The target is a MoaD/ThiS family protein from Allomuricauda.

Target sequence: MYQTICSGAFHLTAQKQIKKEQMKVTIKYFGLVAEAADKYEEVLELNGALIASELKAQCLNGLSIADKDSVQIAVNQNLDDTTTIKDGDEVALLPPFAGG

Starting antibody Fv, with each chain numbered sequentially: VH: EVQLVESGGGLVQPGGSLRLSCAASGFTFSDYLMHWVRQAPGKGLEWVASIVIMIDVKSYADSVKGRFTISADTSKNTAYLQMNSLRAEDTAVYYCARANIPLIPGVPLEPPGTYWGQGTLVTVSS VL: DIQMTQSPSSLSASVGDRVTITCRASQSIYNNLAWYQQKPGKAPKLLIYSASTLQSGVPSRFSGSRSGTDFTLTISSLQPEDFATYYCQQQNIATGGTFGQGTKVEIK

The predicted pose of the binder on its target:
């Protein structure tokens, strides 16, 4: 007699609660950074906006790297650490080059 | 044996264009960072541009931004420097160079070290 | 944007002398500095990278050091084959690889 209305409302509420802001970003690690991270690549799921410098700090957190400020970040081939990170971005963490 | 061979230099009028090539052999081309460095007659070394080949990340000296483009073709193991809107102060010997250490951990046993080509002369003159 | 101020622009020294060449960076570059030797008509040769790490095959009389933004190349006992021009280079990918102006070392 009353069963149908309650079921429909609960399904809609559950679907709305699954809806959230989520982005996936591919991180590539190079040289000494890759050695410290013990990985070449990973996909991070991020909740909310950040700029490239904040993402760099998050990725380097806890790594045994003596000079984290010398690590450079590229976002979609652009060496701009102020750009806003977007869903599907490709990020590279690059050490300083040695010589020539 | 690692080799870098520059070509494409020559005489060009101000405002003209040239494309330099750097043919590479003896190492896994895509695993390295490549540079262009120039030296005006009787002057010091000046960095011009760099490329991280694997991910196509490029950087340029302020003196050439907007006029020069660095690129690489991994199918030909060749780096390029496209030079547009040339000026007299661009007159120099242009060297290509490979970075001393590969950017990727676990890179195959390729000879470490800095390698430079022989240079190619670009003269910008009326 | 990073300027490398190298000094002296030239020097004369005798075989066996201790030679010191300096570079100052206009801002912190940490240890991201290389030293090169160039002889007339030749491409540059890497001596030191990461401020103080000796490149393989380079004689041990060459050494590099850092104090803040000041970097030093030292040749402990100058040899006849060390007649050359020496350059420092900062090695940050984002800011390129700016060179110092060079130091010509002449042997008396």
């Amino acid at each position: 007699m009353y069963q149908t209305i309650c079921s429909g409302a609960f399904h809609l509420t559950a679907q709305k609660q699954i809806k959230k802001e989520q982005m996936k970003v591919t991180i590539k690690y190079f040289g000494l950074v890759a050695e410290a991270a013990d990985k070449y690549e990973e996909v991070l799921e991020l909740n909310g906006a950040l700029i490239a410098s904040e993402l760099k700090a998050q990725c380097l957190n806890g790594l045994s790297i003596a000079d984290k400020d010398s690590v450079q970040i590229a976002v979609n081939q652009n060496l701009d650490d102020t750009t806003t990170i977007k869903d599907g971005d490709e990020v590279a963490l690059l050490p300083p080059f040695a010589g020539g | 044996e690692v080799q870098l061979v520059e070509s494409g230099g020559g005489l060009v009028q101000p405002g003209g264009s040239l494309r330099l090539s750097c043919a590479a052999s003896g190492f896994t081309f895509s695993d390295y960072l490549m540079h262009w460095v120039r030296q005006a007659p009787g002057k010091g070394l000046e960095w011009v541009a760099s490329i991280v080949i694997m991910i196509d990340v490029k950087s340029y000296a302020d003196s050439v931004k907007g006029r020069f483009t660095i690129s690489a073709d991994t199918s030909k193991n060749t780096a390029y420097l496209q030079m547009n809107s040339l000026r007299a102060e661009d007159t120099a010997v242009y060297y290509c160079a490979r970075a001393n250490i590969p950017l990727i951990p676990g890179v195959p046993l390729e000879p470490p070290g800095t390698y430079w080509g022989q240079g190619t002369l670009v003269t910008v003159s009326s | 944007d990073i300027q490398m101020t190298q000094s002296p622009s030239s020097l004369s020294a005798s075989v066996g002398d201790r030679v010191t060449i300096t570079c100052r960076a206009s801002q912190s570059i940490y240890n991201n500095l290389a030293w090169y030797q160039q002889k007339p008509g030749k491409a540059p040769k890497l001596l030191i990278y990461s401020a103080s790490t000796l490149q393989s095959g380079v004689p041990s009389r060459f050494s590099g050091s850092r104090s803040g933004t000041d970097f030093t190349l030292t040749i402990s006992s100058l040899q006849p084959e060390d007649f050359a021009t020496y350059y420092c280079q900062q090695q940050n990918i984002a800011t390129g690889g700016t060179f110092g102006q060079g130091t010509k070392v002449e042997i008396k």

All structures and changes in binding described here come from computation, not experiment.

Q: What happens with heavy-chain M54F/R98H and light-chain Y30R?

A: Predicted binding is reduced, so the starting design remains the current lead. Heavy-chain M54 and R98 only graze target F30 and G100, respectively, while light-chain Y30 rests against target D67. Arginine might seem a natural partner for that aspartate, but the new complex cannot be modelled reliably, leaving the cause open.

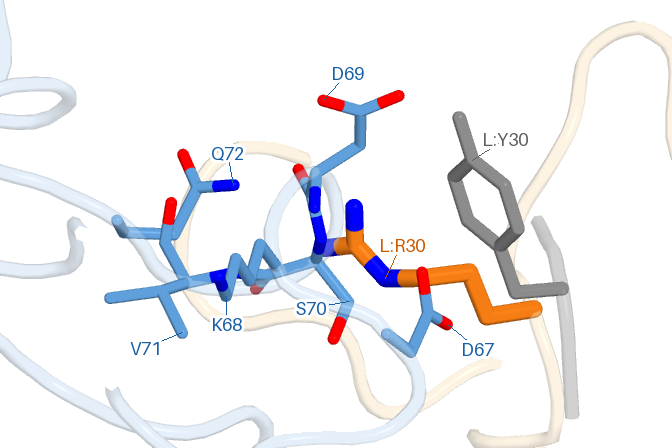
Light-chain Y30R is overlaid on the earlier pose near target D67, with the old side chain gray, the new one orange and target residues blue. Here and below, any dashes link polar atoms that lie close in one sampled model; a bond that most other predictions lack is treated as absent in the text.

Q: How does heavy-chain I55D with light-chain Q91L/I93F fare?

A: It ranks far worse. In the current lead, heavy-chain I55 packs against target F30, and both light-chain residues contact target F97, with light-chain Q91 also hydrogen-bonding to the backbone of target G99. No dependable pose emerges. Placing a charge beside an aromatic ring, removing a hydrogen bond or adding bulk could each contribute.

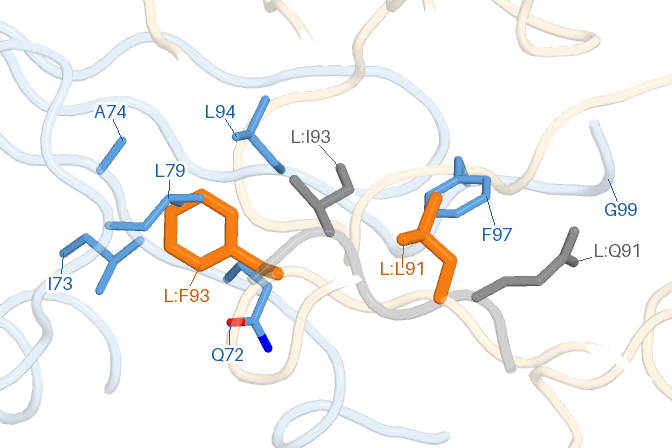
Light-chain Q91L/I93F is overlaid on the earlier pose near target L79, F97 and G99.

Q: What do heavy-chain G106V and light-chain A94Q do?

A: Predicted binding is essentially unchanged, and neither is kept. The valine loses glycine's faint contact with target Y40. Where alanine simply touches target Q72, glutamine hydrogen-bonds to it through its own backbone and reaches target L79. Heavy-chain P105, however, loses its contact with target A34 and its hydrogen bond to target Y40, so gains and losses may cancel.

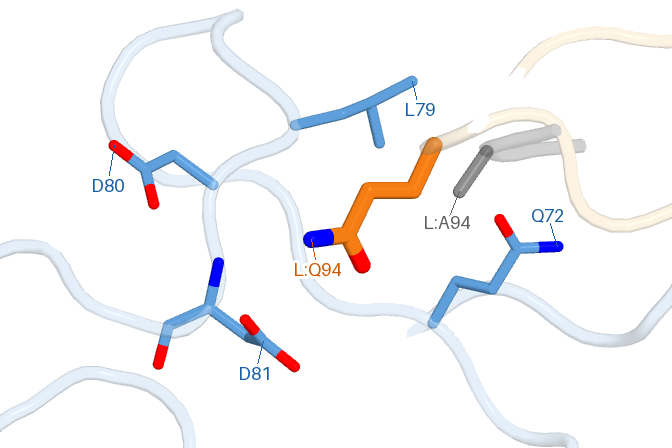
Light-chain A94Q is shown with target Q72, L79, D80 and D81.

Q: And light-chain A94Y alone?

A: This design ranks about the same and is set aside. The larger CDR-L3 side chain keeps the contact with target Q72 and adds target L79 and F97, while heavy-chain P105 again loses its bond to target Y40. Touching more of the target brings no clear predicted benefit here.

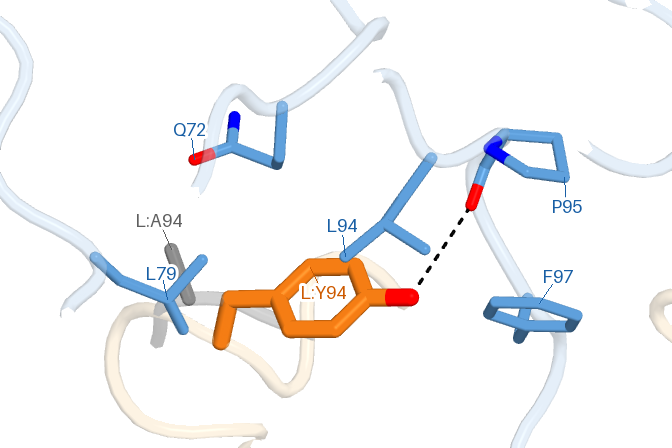
Light-chain A94Y is shown with target Q72, L79 and F97.

Q: What is the effect of heavy-chain L33F/I55M/V57L?

A: The design is a poorer predicted binder. The original side chains meet hydrophobic partners: heavy-chain L33 lies against target F97, heavy-chain I55 against target F30, and heavy-chain V57 against target A74 and L79. The replacements are also hydrophobic, which suggests that shape matters, although their placement is uncertain and none can be singled out.

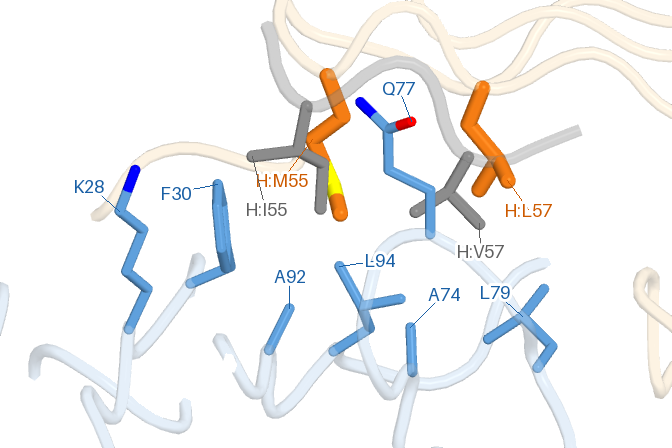
Heavy-chain I55M/V57L appears beside target F30, A74 and L79.

Q: How does heavy-chain I55H/R98N compare with the current lead?

A: Predicted affinity falls sharply. A more polar ring replaces the CDR-H2 isoleucine that meets target F30, and asparagine replaces an arginine that only brushes target G100. Lost hydrophobic packing is a plausible cause, but there is no trustworthy pose, and an effect on the base of CDR-H3 is also possible.

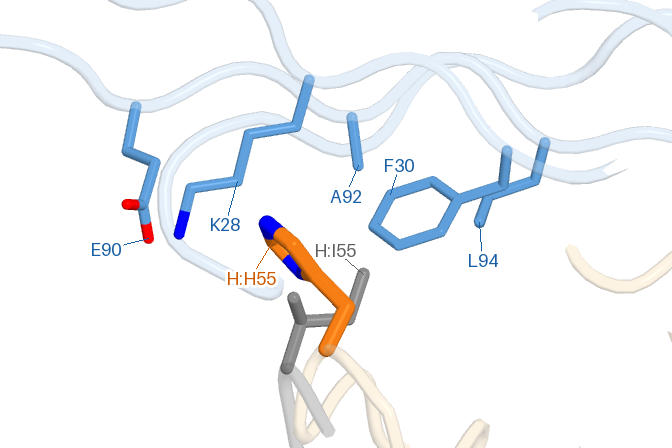
Heavy-chain I55H appears beside target K28, F30 and L94.

Q: What about heavy-chain I55H/P105D with light-chain A94E?

A: It underperforms badly in silico. Besides changing the isoleucine, it removes a CDR-H3 proline that sits against target A34 and Y40, and puts a charge where alanine meets target Q72. The new contacts are unresolved. Each replacement of heavy-chain I55 so far accompanies a decline, though always alongside other mutations.

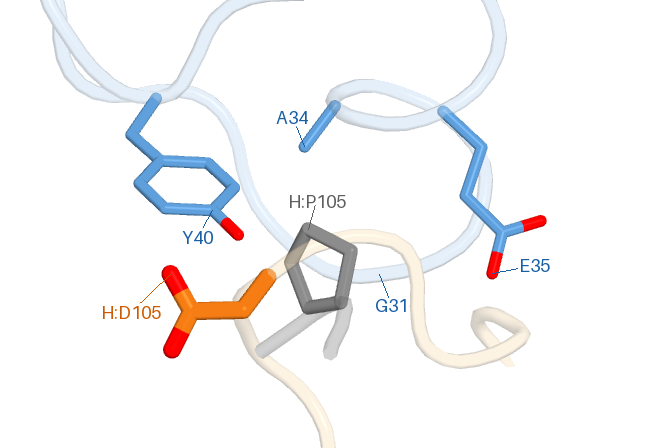
Heavy-chain P105D is overlaid on the earlier pose near target A34, E35 and Y40.

Q: What follows from heavy-chain V52L/L103Y?

A: The design ranks worse, leaving the starting sequence in the lead. Heavy-chain V52 has no consistent target contact, whereas heavy-chain L103 leans on target F30 and shares a backbone hydrogen bond with target G31. A bulkier tyrosine might disturb that close approach, but the model is too uncertain to show it.

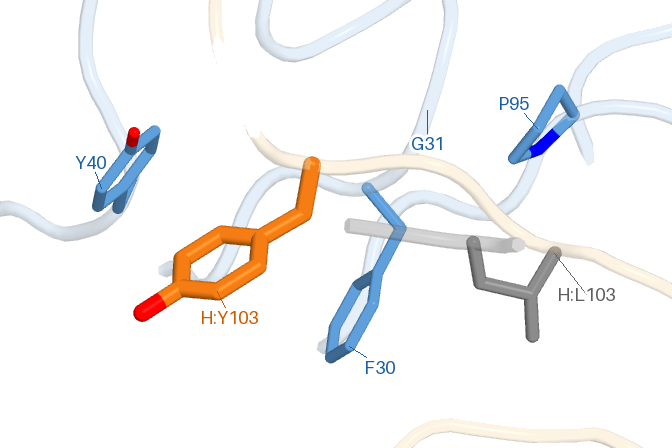
Heavy-chain L103Y is overlaid on the earlier pose near target F30 and G31.

Q: How does heavy-chain D56Q with light-chain Q91R/I93L perform?

A: Predicted binding is improved, and this becomes the current lead. Light-chain R91 contacts target F97 and G100, where glutamine contacted target F97, A98 and G99. Light-chain L93 stays on target F97, now joined by heavy-chain I101, while heavy-chain Q56 largely loses aspartate's contact with target Q77. Arginine's positive charge may suit the target's C-terminus, but the three mutations are not tested separately.

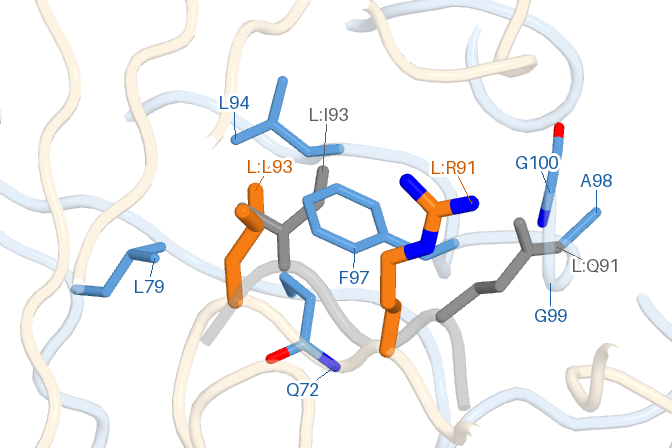
Light-chain Q91R/I93L is shown with target F97, A98, G99 and G100.

Q: What happens on adding heavy-chain P102D and light-chain Y30P?

A: Predicted affinity rises greatly, and both are carried forward. Heavy-chain P102 only skims target G31 and P95. The aspartate packs against both and hydrogen-bonds to the backbone of target L32, despite the like charge of target E35 nearby. Light-chain position 30 moves from target A66 and D67 to target D69 and S70. Heavy-chain N100 and P112 also gain contacts with target A98, so the pair may help the loops settle more closely.

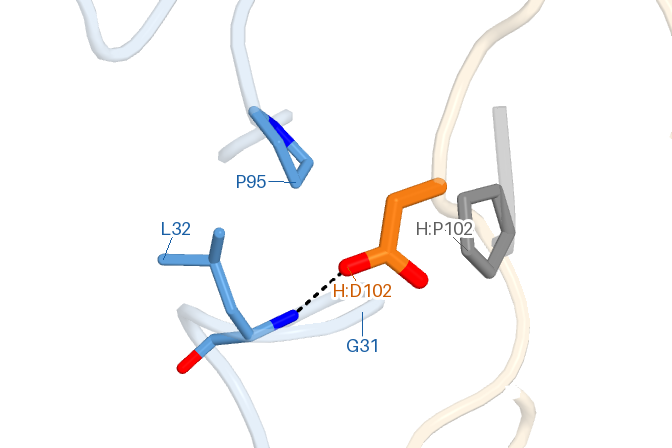
Heavy-chain P102D is shown with target G31, L32 and P95.

Q: What does light-chain A94N do in this background?

A: It gives a better predicted binder, which takes over as the current lead. The alanine by now lies against target D80 and D81. Asparagine contacts target Q72 and D81 and hydrogen-bonds to the backbone of target I73, while light-chain N92 gains a bond to the backbone of target D69. A compact amide seems well suited to this polar patch.

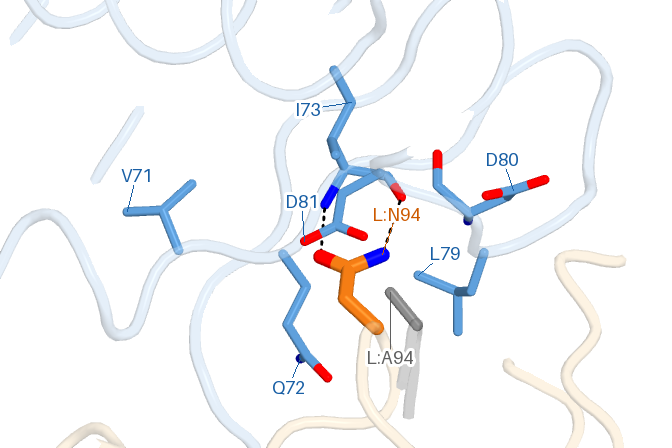
Light-chain A94N appears beside target Q72, I73 and D81.

Q: How does heavy-chain S59T with light-chain N92I/N94Y fare?

A: Predicted binding is strongly reduced, and the design is dropped. Threonine keeps serine's contact with target L79, but isoleucine cannot make asparagine's hydrogen bond to target D69. Tyrosine retains the bond to target I73 and adds target L79. Elsewhere, heavy-chain H35 and A99 lose target F97, and heavy-chain L103 loses target F30, suggesting that the hydrophobic core of the interface is disturbed.

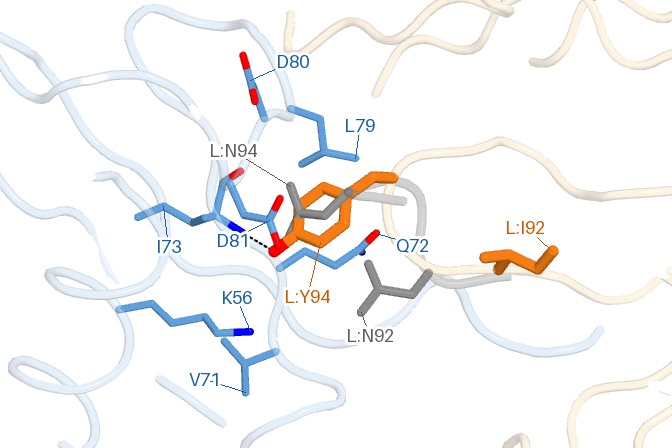
Light-chain N92I/N94Y appears beside target Q72, I73, L79 and D81.

Q: What does light-chain N94Y do by itself?

A: It also ranks far worse than the current lead. The pose shifts, the hydrogen bond moves from the backbone of target I73 to that of target P95, and heavy-chain L33, H35 and A99 all lose target F97. Tyrosine is neutral against alanine in the starting design, so its cost here probably reflects both the loss of a useful asparagine and the changed surroundings.

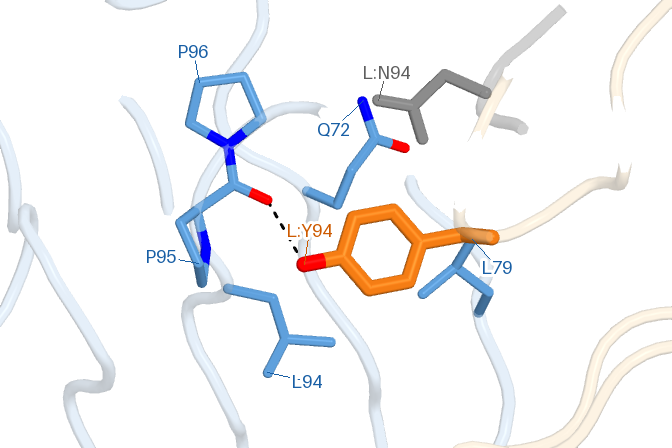
Light-chain N94Y is shown near target Q72, L79 and P95, with the old binder overlaid on the new pose.

Q: What is the effect of light-chain N32H?

A: Predicted affinity falls steeply, so asparagine stays. Both residues touch target P96 from CDR-L1, but only asparagine hydrogen-bonds to the backbone of target F97. Heavy-chain G113 also loses its bond to target G100, and light-chain Y49 its contact with target A98. The small amide may help align the target's whole tail.

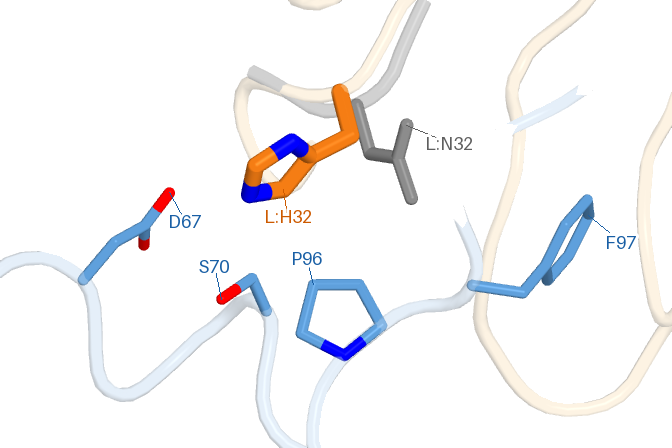
Light-chain N32H is shown with target P96 and F97.

Q: How does heavy-chain L33F behave on its own?

A: It underperforms in silico by a wide margin and is discarded. Like leucine, phenylalanine contacts target F97 from CDR-H1. Despite some new light-chain contacts, heavy-chain A99 loses that ring, and backbone bonds from heavy-chain K58 and G113 to target L79 and G100 disappear. The extra bulk probably displaces the target from its neighbouring contacts.

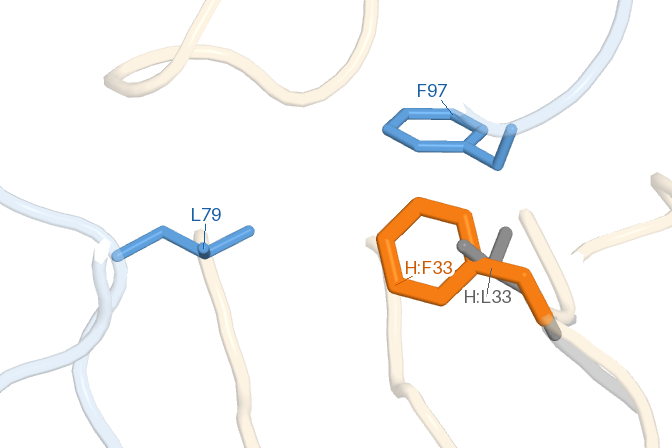
Heavy-chain L33F appears beside target L79 and F97.

Q: What about heavy-chain P112V?

A: Predicted binding holds about level, and the current lead stands. Valine keeps proline's contact with target A98 and adds target G99. This CDR-H3 position appears to accept either small nonpolar residue.

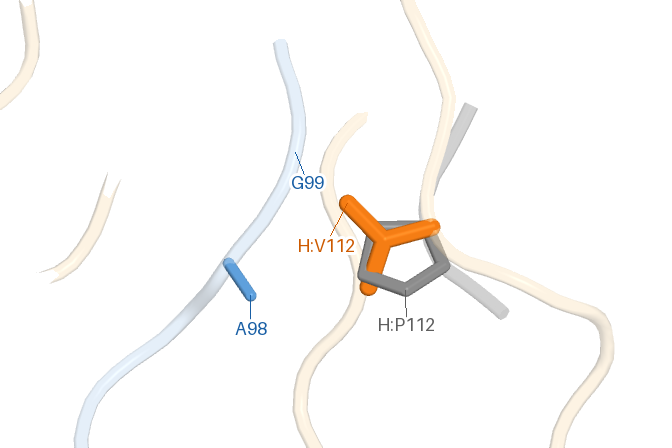
Heavy-chain P112V is shown with target A98 and G99.

Q: What does heavy-chain N100R change?

A: The design ranks about the same and is not adopted. The hydrogen bond to target A98 survives, presumably because it joins two backbones and needs no particular side chain. Arginine adds packing against target A98, but heavy-chain A99, P112 and G113 lose contacts with the target's tail, perhaps offsetting the gain.

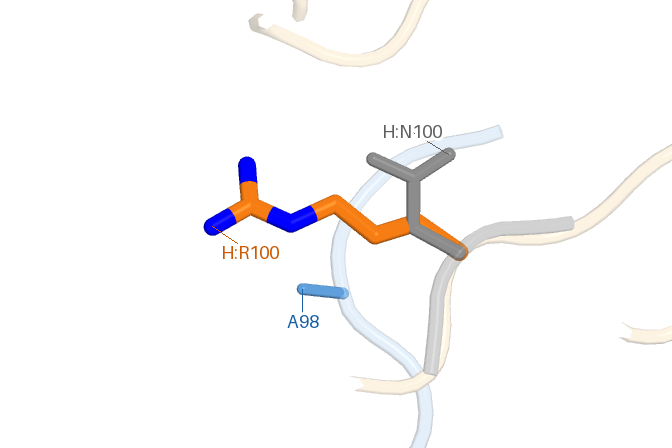
Heavy-chain N100R appears beside target A98.

The best design overall carries heavy-chain D56Q/P102D and light-chain Y30P/Q91R/I93L/A94N. It is a far better predicted binder than the starting design, and its interface is modelled with confidence.

Final sequence: VH: EVQLVESGGGLVQPGGSLRLSCAASGFTFSDYLMHWVRQAPGKGLEWVASIVIMIQVKSYADSVKGRFTISADTSKNTAYLQMNSLRAEDTAVYYCARANIDLIPGVPLEPPGTYWGQGTLVTVSS VL: DIQMTQSPSSLSASVGDRVTITCRASQSIPNNLAWYQQKPGKAPKLLIYSASTLQSGVPSRFSGSRSGTDFTLTISSLQPEDFATYYCQQRNLNTGGTFGQGTKVEIK

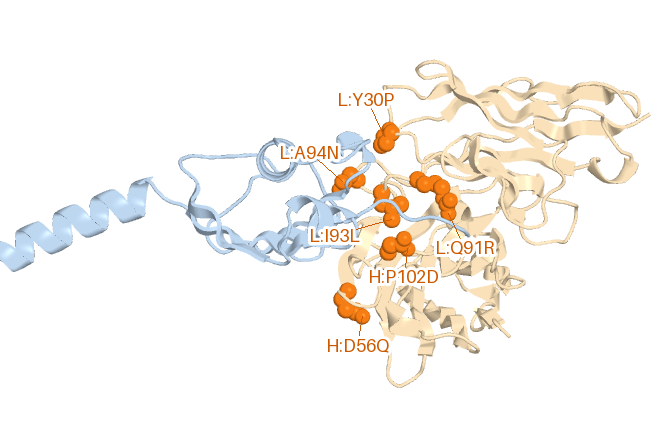
The whole final complex is shown with the target pale blue, the binder pale orange and side chains that differ from the start as orange spheres.

The predictions favor a binder that encloses target F97 and hydrogen-bonds along the target's C-terminal tail. Heavy-chain L33, H35, A99 and I101 and light-chain R91 and L93 surround the ring. Light-chain N32, Y36 and R91 offer polar side chains to the tail's backbone, while heavy-chain N100 and G113 use their own backbones. Nearby, aliphatic residues appear to suit heavy-chain positions 55 and 103, against target F30, and heavy-chain position 57, against target A74 and L79.

Around that core, the predictions favor short polar side chains that reach the target's backbone, most clearly asparagine at light-chain positions 32 and 94. Heavy-chain D102 and light-chain P30 are favored as a pair, and heavy-chain Q56 with light-chain R91 and L93 as a group, while heavy-chain positions 100 and 112 tolerate the replacements tried. The predictions argue against phenylalanine at heavy-chain position 33, histidine at light-chain position 32, tyrosine in place of light-chain N94 and, less certainly, polar residues at heavy-chain position 55. Above all, they discourage added bulk that loosens the fit around target F97.